# Refining a nanobody against a bacterial toxin

The target, a toxin from a Gammaproteobacteria bacterium (possibly one domain of it): MKGDGGGDQGDGKGESRSVKWRITVPARRDLAGIWPYTQLRWNAGQADRYLDLLTARIVWLAGNKNLWIVRDDIRDGLFCYGEGRHRIFFTETSGVLTVVRVLHERMDIKRYVK

The starting binder, a 125-residue nanobody: QVQLVESGGGSVQAGGSLRLSCAASGQTLGLRVMGWFRQAPGKEREGVAALSTKSGGTYYADSVKGRFTVSLDNAKNTVYLQMNSLKPEDTALYYCAATLVPVVVNLRPENIFYWGQGTQVTVSA

Predicted complex (target, then binder):
Amino acid sequence: MKGDGGGDQGDGKGESRSVKWRITVPARRDLAGIWPYTQLRWNAGQADRYLDLLTARIVWLAGNKNLWIVRDDIRDGLFCYGEGRHRIFFTETSGVLTVVRVLHERMDIKRYVK
Amino acid sequence: QVQLVESGGGSVQAGGSLRLSCAASGQTLGLRVMGWFRQAPGKEREGVAALSTKSGGTYYADSVKGRFTVSLDNAKNTVYLQMNSLKPEDTALYYCAATLVPVVVNLRPENIFYWGQGTQVTVSA
Repeated sequence: MKGDGGGDQGDGKGESRSVKWRITVPARRDLAGIWPYTQLRWNAGQADRYLDLLTARIVWLAGNKNLWIVRDDIRDGLFCYGEGRHRIFFTETSGVLTVVRVLHERMDIKRYVK
Repeated sequence: QVQLVESGGGSVQAGGSLRLSCAASGQTLGLRVMGWFRQAPGKEREGVAALSTKSGGTYYADSVKGRFTVSLDNAKNTVYLQMNSLKPEDTALYYCAATLVPVVVNLRPENIFYWGQGTQVTVSA
């Protein structure tokens, strides 16, 4: 039980909850590209597991704000965290973690985040 | 890239039934959740029913539980919505939705990767 689009267990009583999360259109496109790349390189099962891993990391980050890595050197308010061969780039506003990009570790970050 | 095409919408009297279909094509192997949203005039788009393509786990909005059933034909990459005991308040444009993220519970439009064009359902009193 996890992995919904806001971390919301929606009975209206949850006050001490993790930060809600969402995924921007560019980040959705990043994720949509990772699956077929992984499938071609390995197989569909590994592609499923890798997308599960990336998704679980996003959810985990929403509950673990003290572990966010600051990347103000790229953009004010930007954070990142590495998972597998990718880096998850995100911001936070008003209790919502927003994934802005999911980029391969070898990509030129300044070109694709700014 | 995934394309979603809905069919089966139409007009029906209250108490009637309709079955919506949504055929997915393109890069469908990675889809983890498929389902249905609806939008009535002047309202926000809301999640109706969804299903995990791997586990078979389902989600239903409280307003449709017991009346609507979501199902999936994996061989045809087609998700269905069987709508029984229809009410005038079910009148809306119904959208097929799909995502690579395994987020079935508390379905949110912000995490949907692919949308269909919508099919109209109209329920007369």

Residues are numbered sequentially along each chain, not by an antibody scheme. All structures and binding effects here were computed, not measured in a laboratory.

The site combined helices, a strand and a glycine-rich loop. The starting binder's CDR1 lay against target W35 and P36, while CDR1 and CDR2 supplied positive charges to target D52 and D48. CDR3 covered target W21, R28, L31, A32 and T55. Each trial swapped binder residues in the current lead, the best design up to that point.

## Trial 1: N111R and F113S

With N111R and F113S in CDR3, predicted affinity was lower. N111 had hydrogen-bonded to the backbone of target G5 and I23 and rested against W21, while F113 had lain against target R28 and L31. The variant could not be placed reliably, so neither swap's role was clear, and the starting design remained the lead.

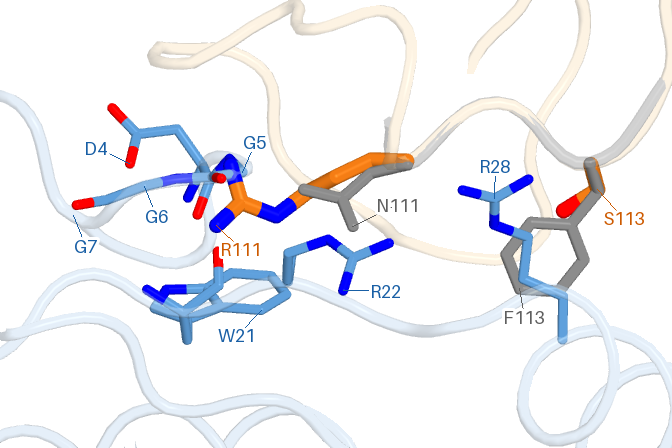
N111R and F113S overlaid on the earlier pose near target G5, W21 and R28, with old side chains gray, new ones orange and target residues blue. Throughout, dashed lines are the polar contacts of just the one model drawn; the description keeps to bonds found in a majority of the models.

## Trial 2: L29G

The modeled interaction of the L29G variant gained strength, making it the current lead. In CDR1, leucine had pressed against target W35, whereas glycine only grazed W35 and D48. The binder shifted, bringing its R32 into a salt bridge with target D48 and its L100 against target L31. Removing bulk may have allowed a better overall fit.

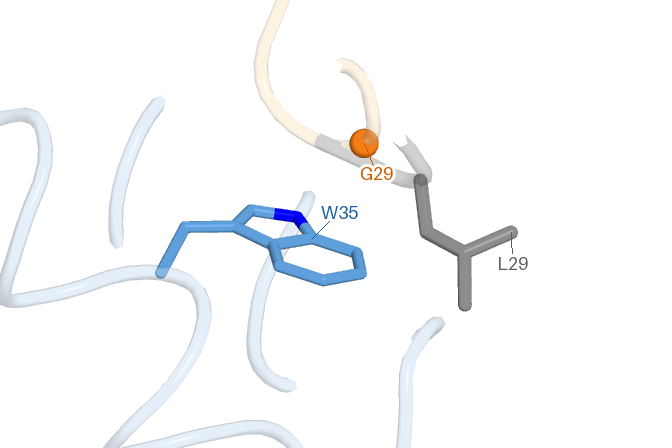
L29G beside target W35.

## Trial 3: G29V and R32Q

With G29V and R32Q in CDR1, predicted affinity decreased sharply, and both were dropped. No dependable pose emerged. Valine restored bulk near target W35, and glutamine lacked the charge that had paired R32 with target D48 and D52. Either could have been responsible.

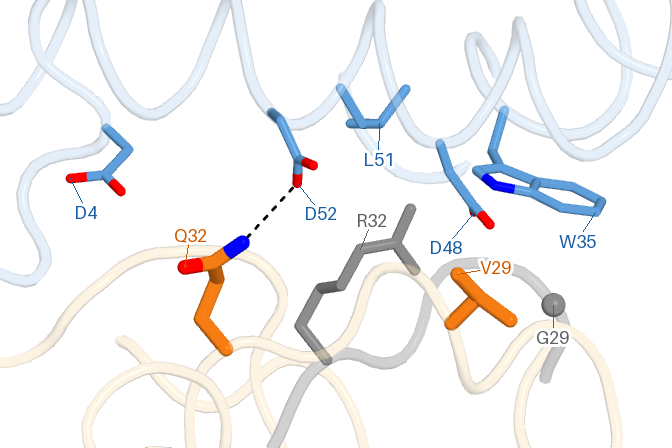
G29V and R32Q near target W35, D48 and D52.

## Trial 4: I112F

The binder bearing I112F was predicted to engage less tightly than the current lead, which stayed. Both side chains at this CDR3 position only brushed target R28. Binder E110 lost contact with target R22, so the ring may have disturbed the loop in this design.

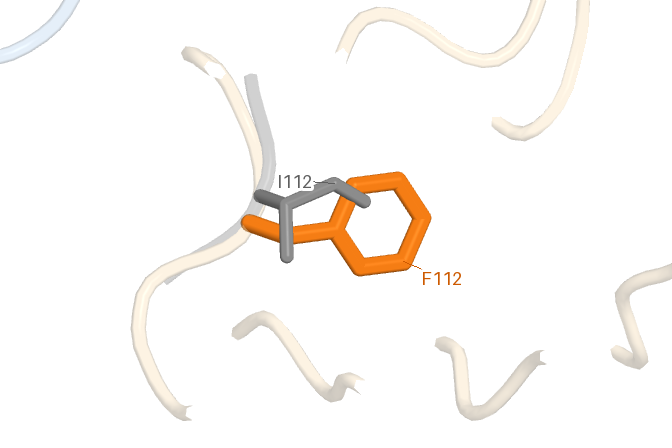
I112F, with no target residue close enough to draw.

## Trial 5: Q27G and V101I

The model suggested that Q27G with V101I left binding about the same, and neither was kept. In CDR3, isoleucine covered target W21 and T55 as valine had. In CDR1, glycine gave up the contact with target P36, and R32 lost some of its hold on target D48, with little apparent net cost.

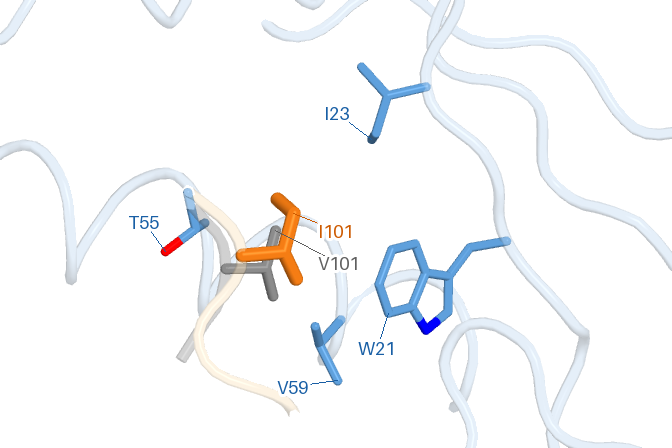
V101I near target W21, I23, T55 and V59.

## Trial 6: R32S

Once R32S was in the sequence, predicted affinity was lower, so arginine stayed. It had formed salt bridges with target D48 and D52 and a hydrogen bond to the D48 backbone. Short, neutral serine made no lasting contact. The binder shifted, pairing its K54 with target D52 and setting its P102 against target T55, but this apparently could not replace the arginine.

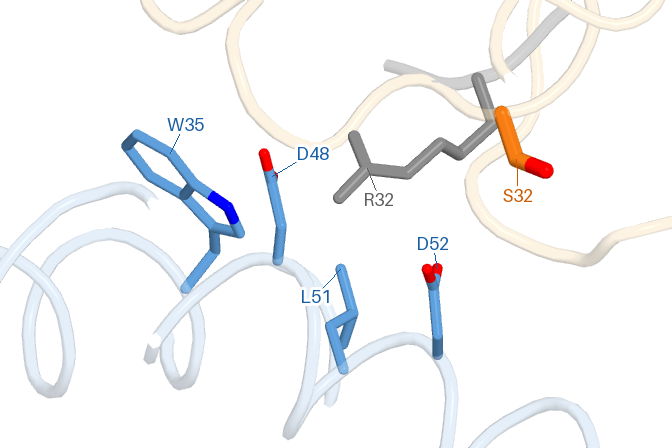
R32S near target W35, D48, L51 and D52.

## Trial 7: G57N

The G57N variant roughly kept the modeled strength of the current lead and was not adopted. Neither residue at this CDR2 position made persistent contact with the target, consistent with the neutral result.

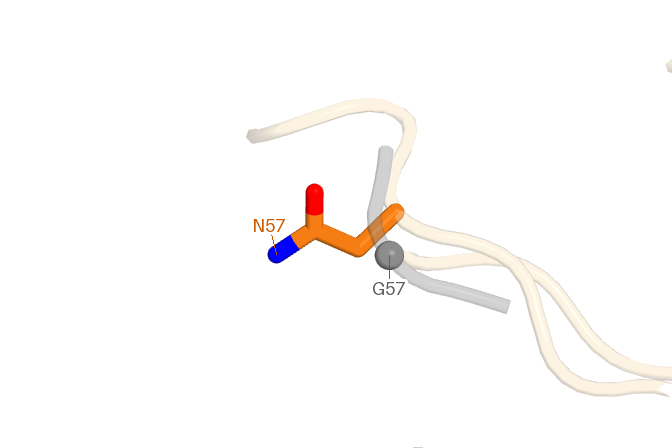
G57N, with no target residue near enough to show.

## Trial 8: Q27A and F113P

With Q27A and F113P, predicted affinity fell far below that of the current lead, which stood. Q27 had touched target P36, and F113 had nestled against target I23, R28 and L31. The new pose was uncertain. Trial 5 had tolerated losing Q27, casting suspicion on the proline, which removed an aromatic ring and constrained the backbone, but neither swap was isolated.

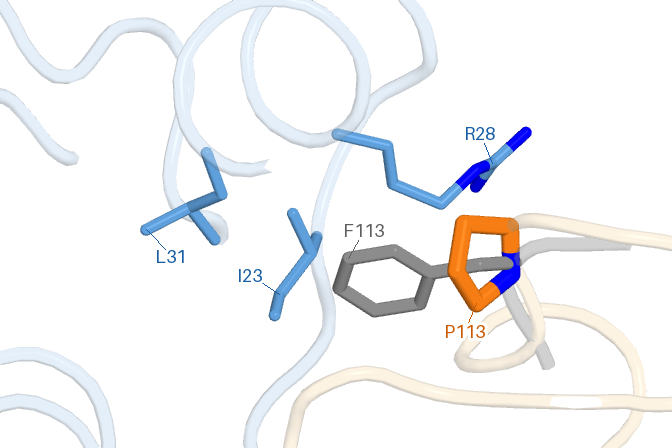
F113P near target I23, R28 and L31.

## Trial 9: P102S and L107P

The binder bearing P102S and L107P was predicted to engage more tightly and became the current lead. Like proline, S102 only skimmed target D52 and T55, and position 107 still had no stable contact. The binder moved, gaining a backbone hydrogen bond from its G29 to target W35 while E110 left target R22. Exchanging one CDR3 proline for another may have reshaped the loop, though the swaps could not be credited separately.

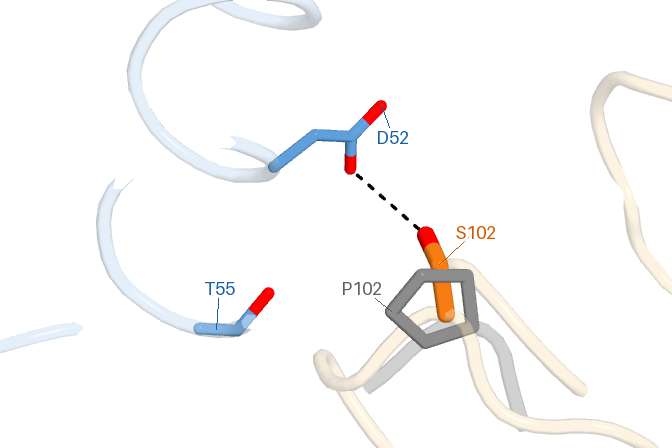
P102S beside target D52 and T55.

## Trial 10: I112F

The model suggested that I112F tightened binding over the current lead, and it was carried forward. Position 112 again only grazed target R28, so direct contacts did not explain the gain. The E110 contact lost in trial 4 was already gone, which may be why the same swap fared differently.

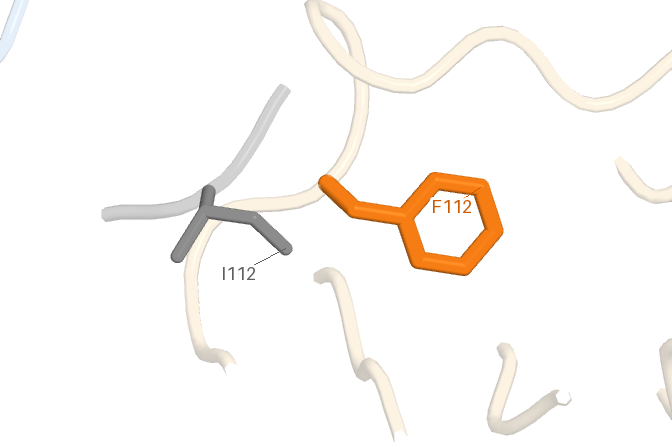
I112F, with no target residue within drawing range.

## Trial 11: G57N and V105D

Once G57N and V105D were in the sequence, predicted affinity was higher, giving a new lead. The binder repositioned, but neither site held on to the target before or after, leaving the gain unexplained. G57N had been neutral in an earlier design, which hinted at CDR3's V105D without isolating it.

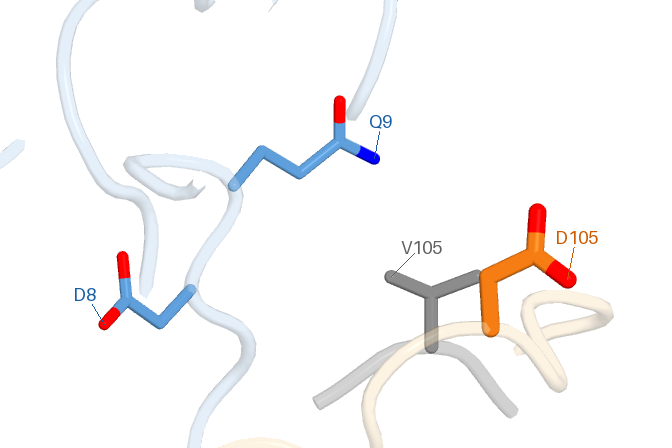
V105D near target D8 and Q9.

## Trial 12: G30M and D105S

The variant with G30M and D105S about matched the modeled strength of the current lead, and both were set aside. In CDR1, G30 had brushed target W35 and L51, whereas methionine settled against A32 and W35. Position 105 remained without a lasting partner. The added contact brought no net benefit, although the swaps might have offset each other.

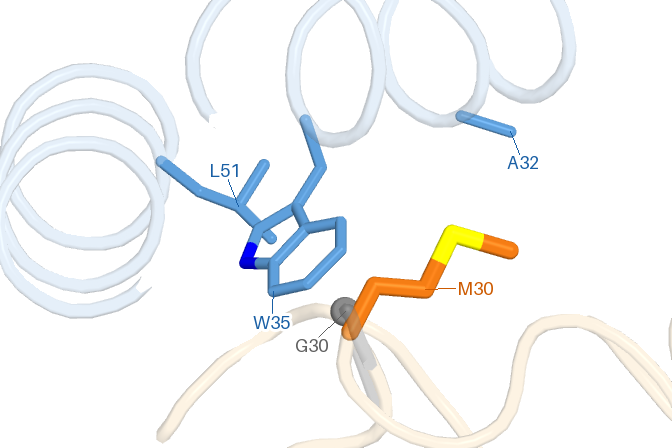
G30M near target A32, W35 and L51.

## Trial 13: R32L and F112N

With R32L and F112N, predicted affinity decreased steeply, and the lead was unchanged. No trustworthy pose was found. Leucine could not pair with target D48 and D52, echoing trial 6, but losing the ring adopted in trial 10 may also have mattered.

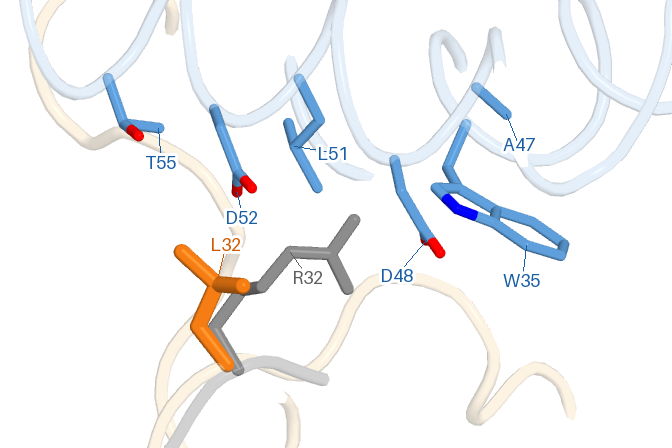
R32L overlaid on the earlier pose near target D48, L51 and D52.

## Trial 14: N111Q and F112D

The binder bearing N111Q and F112D was predicted to engage far less tightly and was discarded. By now N111 hydrogen-bonded to the backbone of target G7 while resting on W21, and F112 just reached target R28. The variant's placement was unreliable. A longer amide might have misaligned the hydrogen bond, or aspartate might have unsettled the loop.

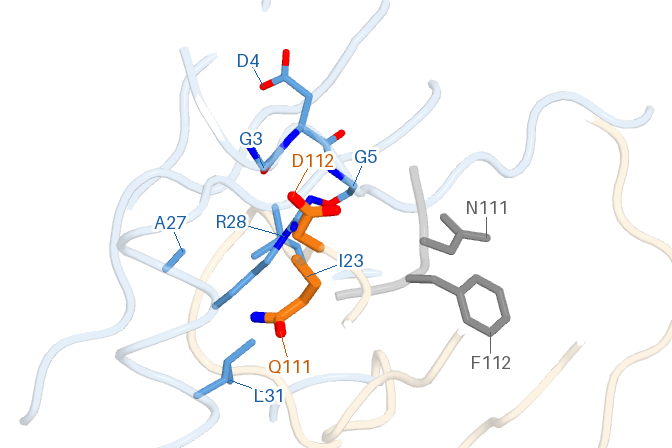
N111Q and F112D overlaid on the earlier pose near target G5, I23 and R28.

## Trial 15: P109L and F113Y

The model suggested that P109L with F113Y greatly loosened binding, so neither was retained. Tyrosine kept target I23 and R28 but lost L31, although binder V103 gained contact with target W21. Position 109 had no consistent contact either way. The hydroxyl may have suited this largely nonpolar patch poorly, or losing proline may have relaxed CDR3.

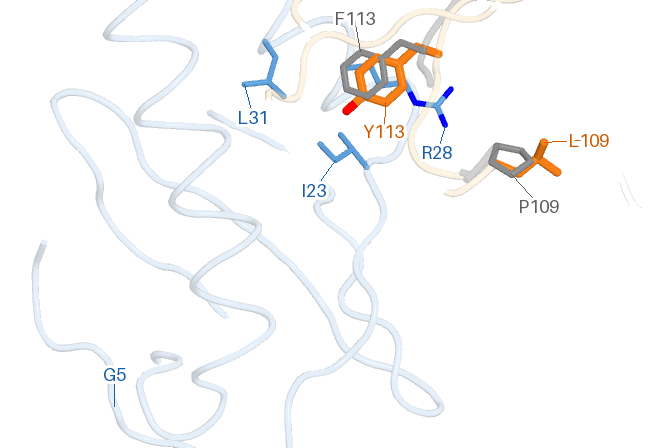
F113Y and P109L with target G5, I23, R28 and L31.

## Trial 16: L100F

Once L100F was in the sequence, predicted affinity was much lower, so leucine stayed. This CDR3 residue had fitted against target L31 and A32. Phenylalanine also reached R28, L51 and T55, but the binder was displaced. Despite its wider contact, the ring was probably too bulky for this spot.

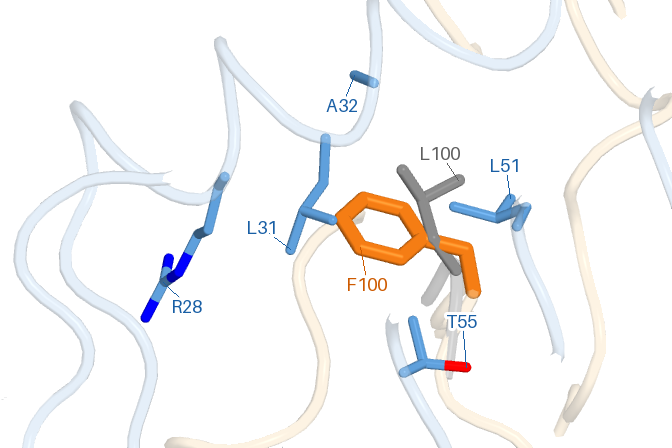
L100F among target R28, L31, A32, L51 and T55.

## Trial 17: Y114E

The modeled interaction of the Y114E variant lost strength against the current lead, which was retained. This CDR3 tyrosine had lightly touched target A32, and glutamate did not maintain that contact. So small a change explained little, though the ring may have supported the loop.

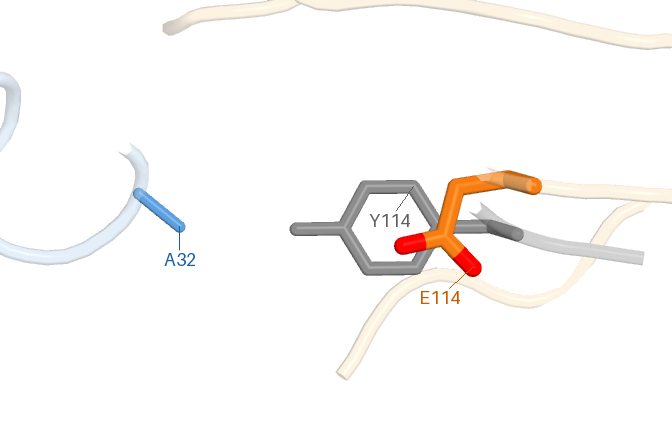
Y114E beside target A32.

## Trial 18: G30D and F113N

With G30D and F113N, predicted affinity dropped far below the current lead's, and both were rejected. The pose was unresolved. Aspartate put a charge where G30 had skirted target W35 and L51, while asparagine replaced the ring covering target I23, R28 and L31. Either polar group could have suited its surroundings poorly.

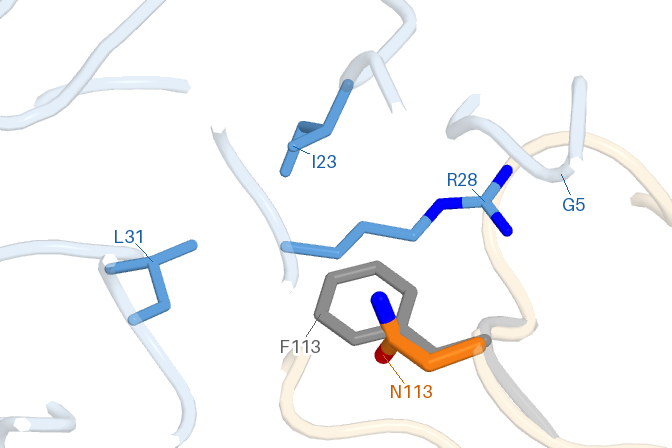
F113N overlaid on the earlier pose near target I23, R28 and L31.

## Trial 19: P109E and F113K

The binder bearing P109E and F113K was predicted to engage much less tightly, leaving the lead in place. The model gave no credible pose. Lysine in place of F113 might have been repelled by target R28, while glutamate removed a proline that, without gripping the target, may have shaped CDR3.

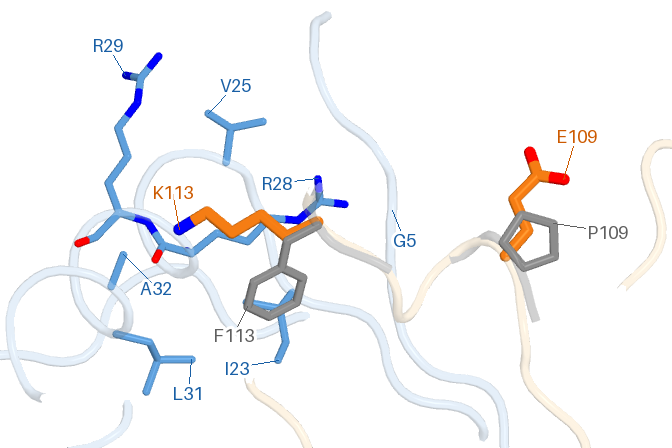
F113K and P109E overlaid on the earlier pose near target I23, R28, R29 and L31.

## The final design and what the target wants

The best design came from trial 11 and carried L29G, G57N, P102S, V105D, L107P and I112F. It had a confidently modeled interface and was predicted to bind far better than the start.

Its sequence: QVQLVESGGGSVQAGGSLRLSCAASGQTGGLRVMGWFRQAPGKEREGVAALSTKSGNTYYADSVKGRFTVSLDNAKNTVYLQMNSLKPEDTALYYCAATLVSVVDNPRPENFFYWGQGTQVTVSA

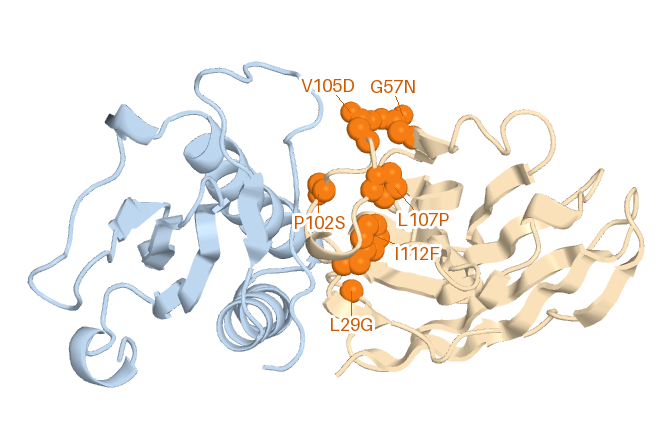
The final complex, with the target pale blue, the binder pale orange and side chains that differ from the start as orange spheres.

The predictions favor positive charge facing the target's acidic helix: binder R32 paired with target D48 and D52, and binder K54 with D48. They also favor glycine at binder position 29, whose backbone hydrogen-bonded to target W35.

In CDR3, they favor nonpolar side chains of fitting size: L100 against target L31 and A32, V101 against W21 and T55, and F113 against I23, R28 and L31. N111 offered a short amide to the backbone of target G7. Every variant replacing N111 or F113 fared worse in the model, though always with a second swap present. Binder R108 touched target D8 but sat near the like charge of K20, and binder Q27's contact with target P36 looked dispensable.

The predictions argue against neutralizing R32, enlarging L100 to phenylalanine or replacing Y114 with glutamate. Wider contact did not guarantee a gain, and the retained swaps lay at positions with little side-chain contact, suggesting that this target rewards loops that seat the main contacts well.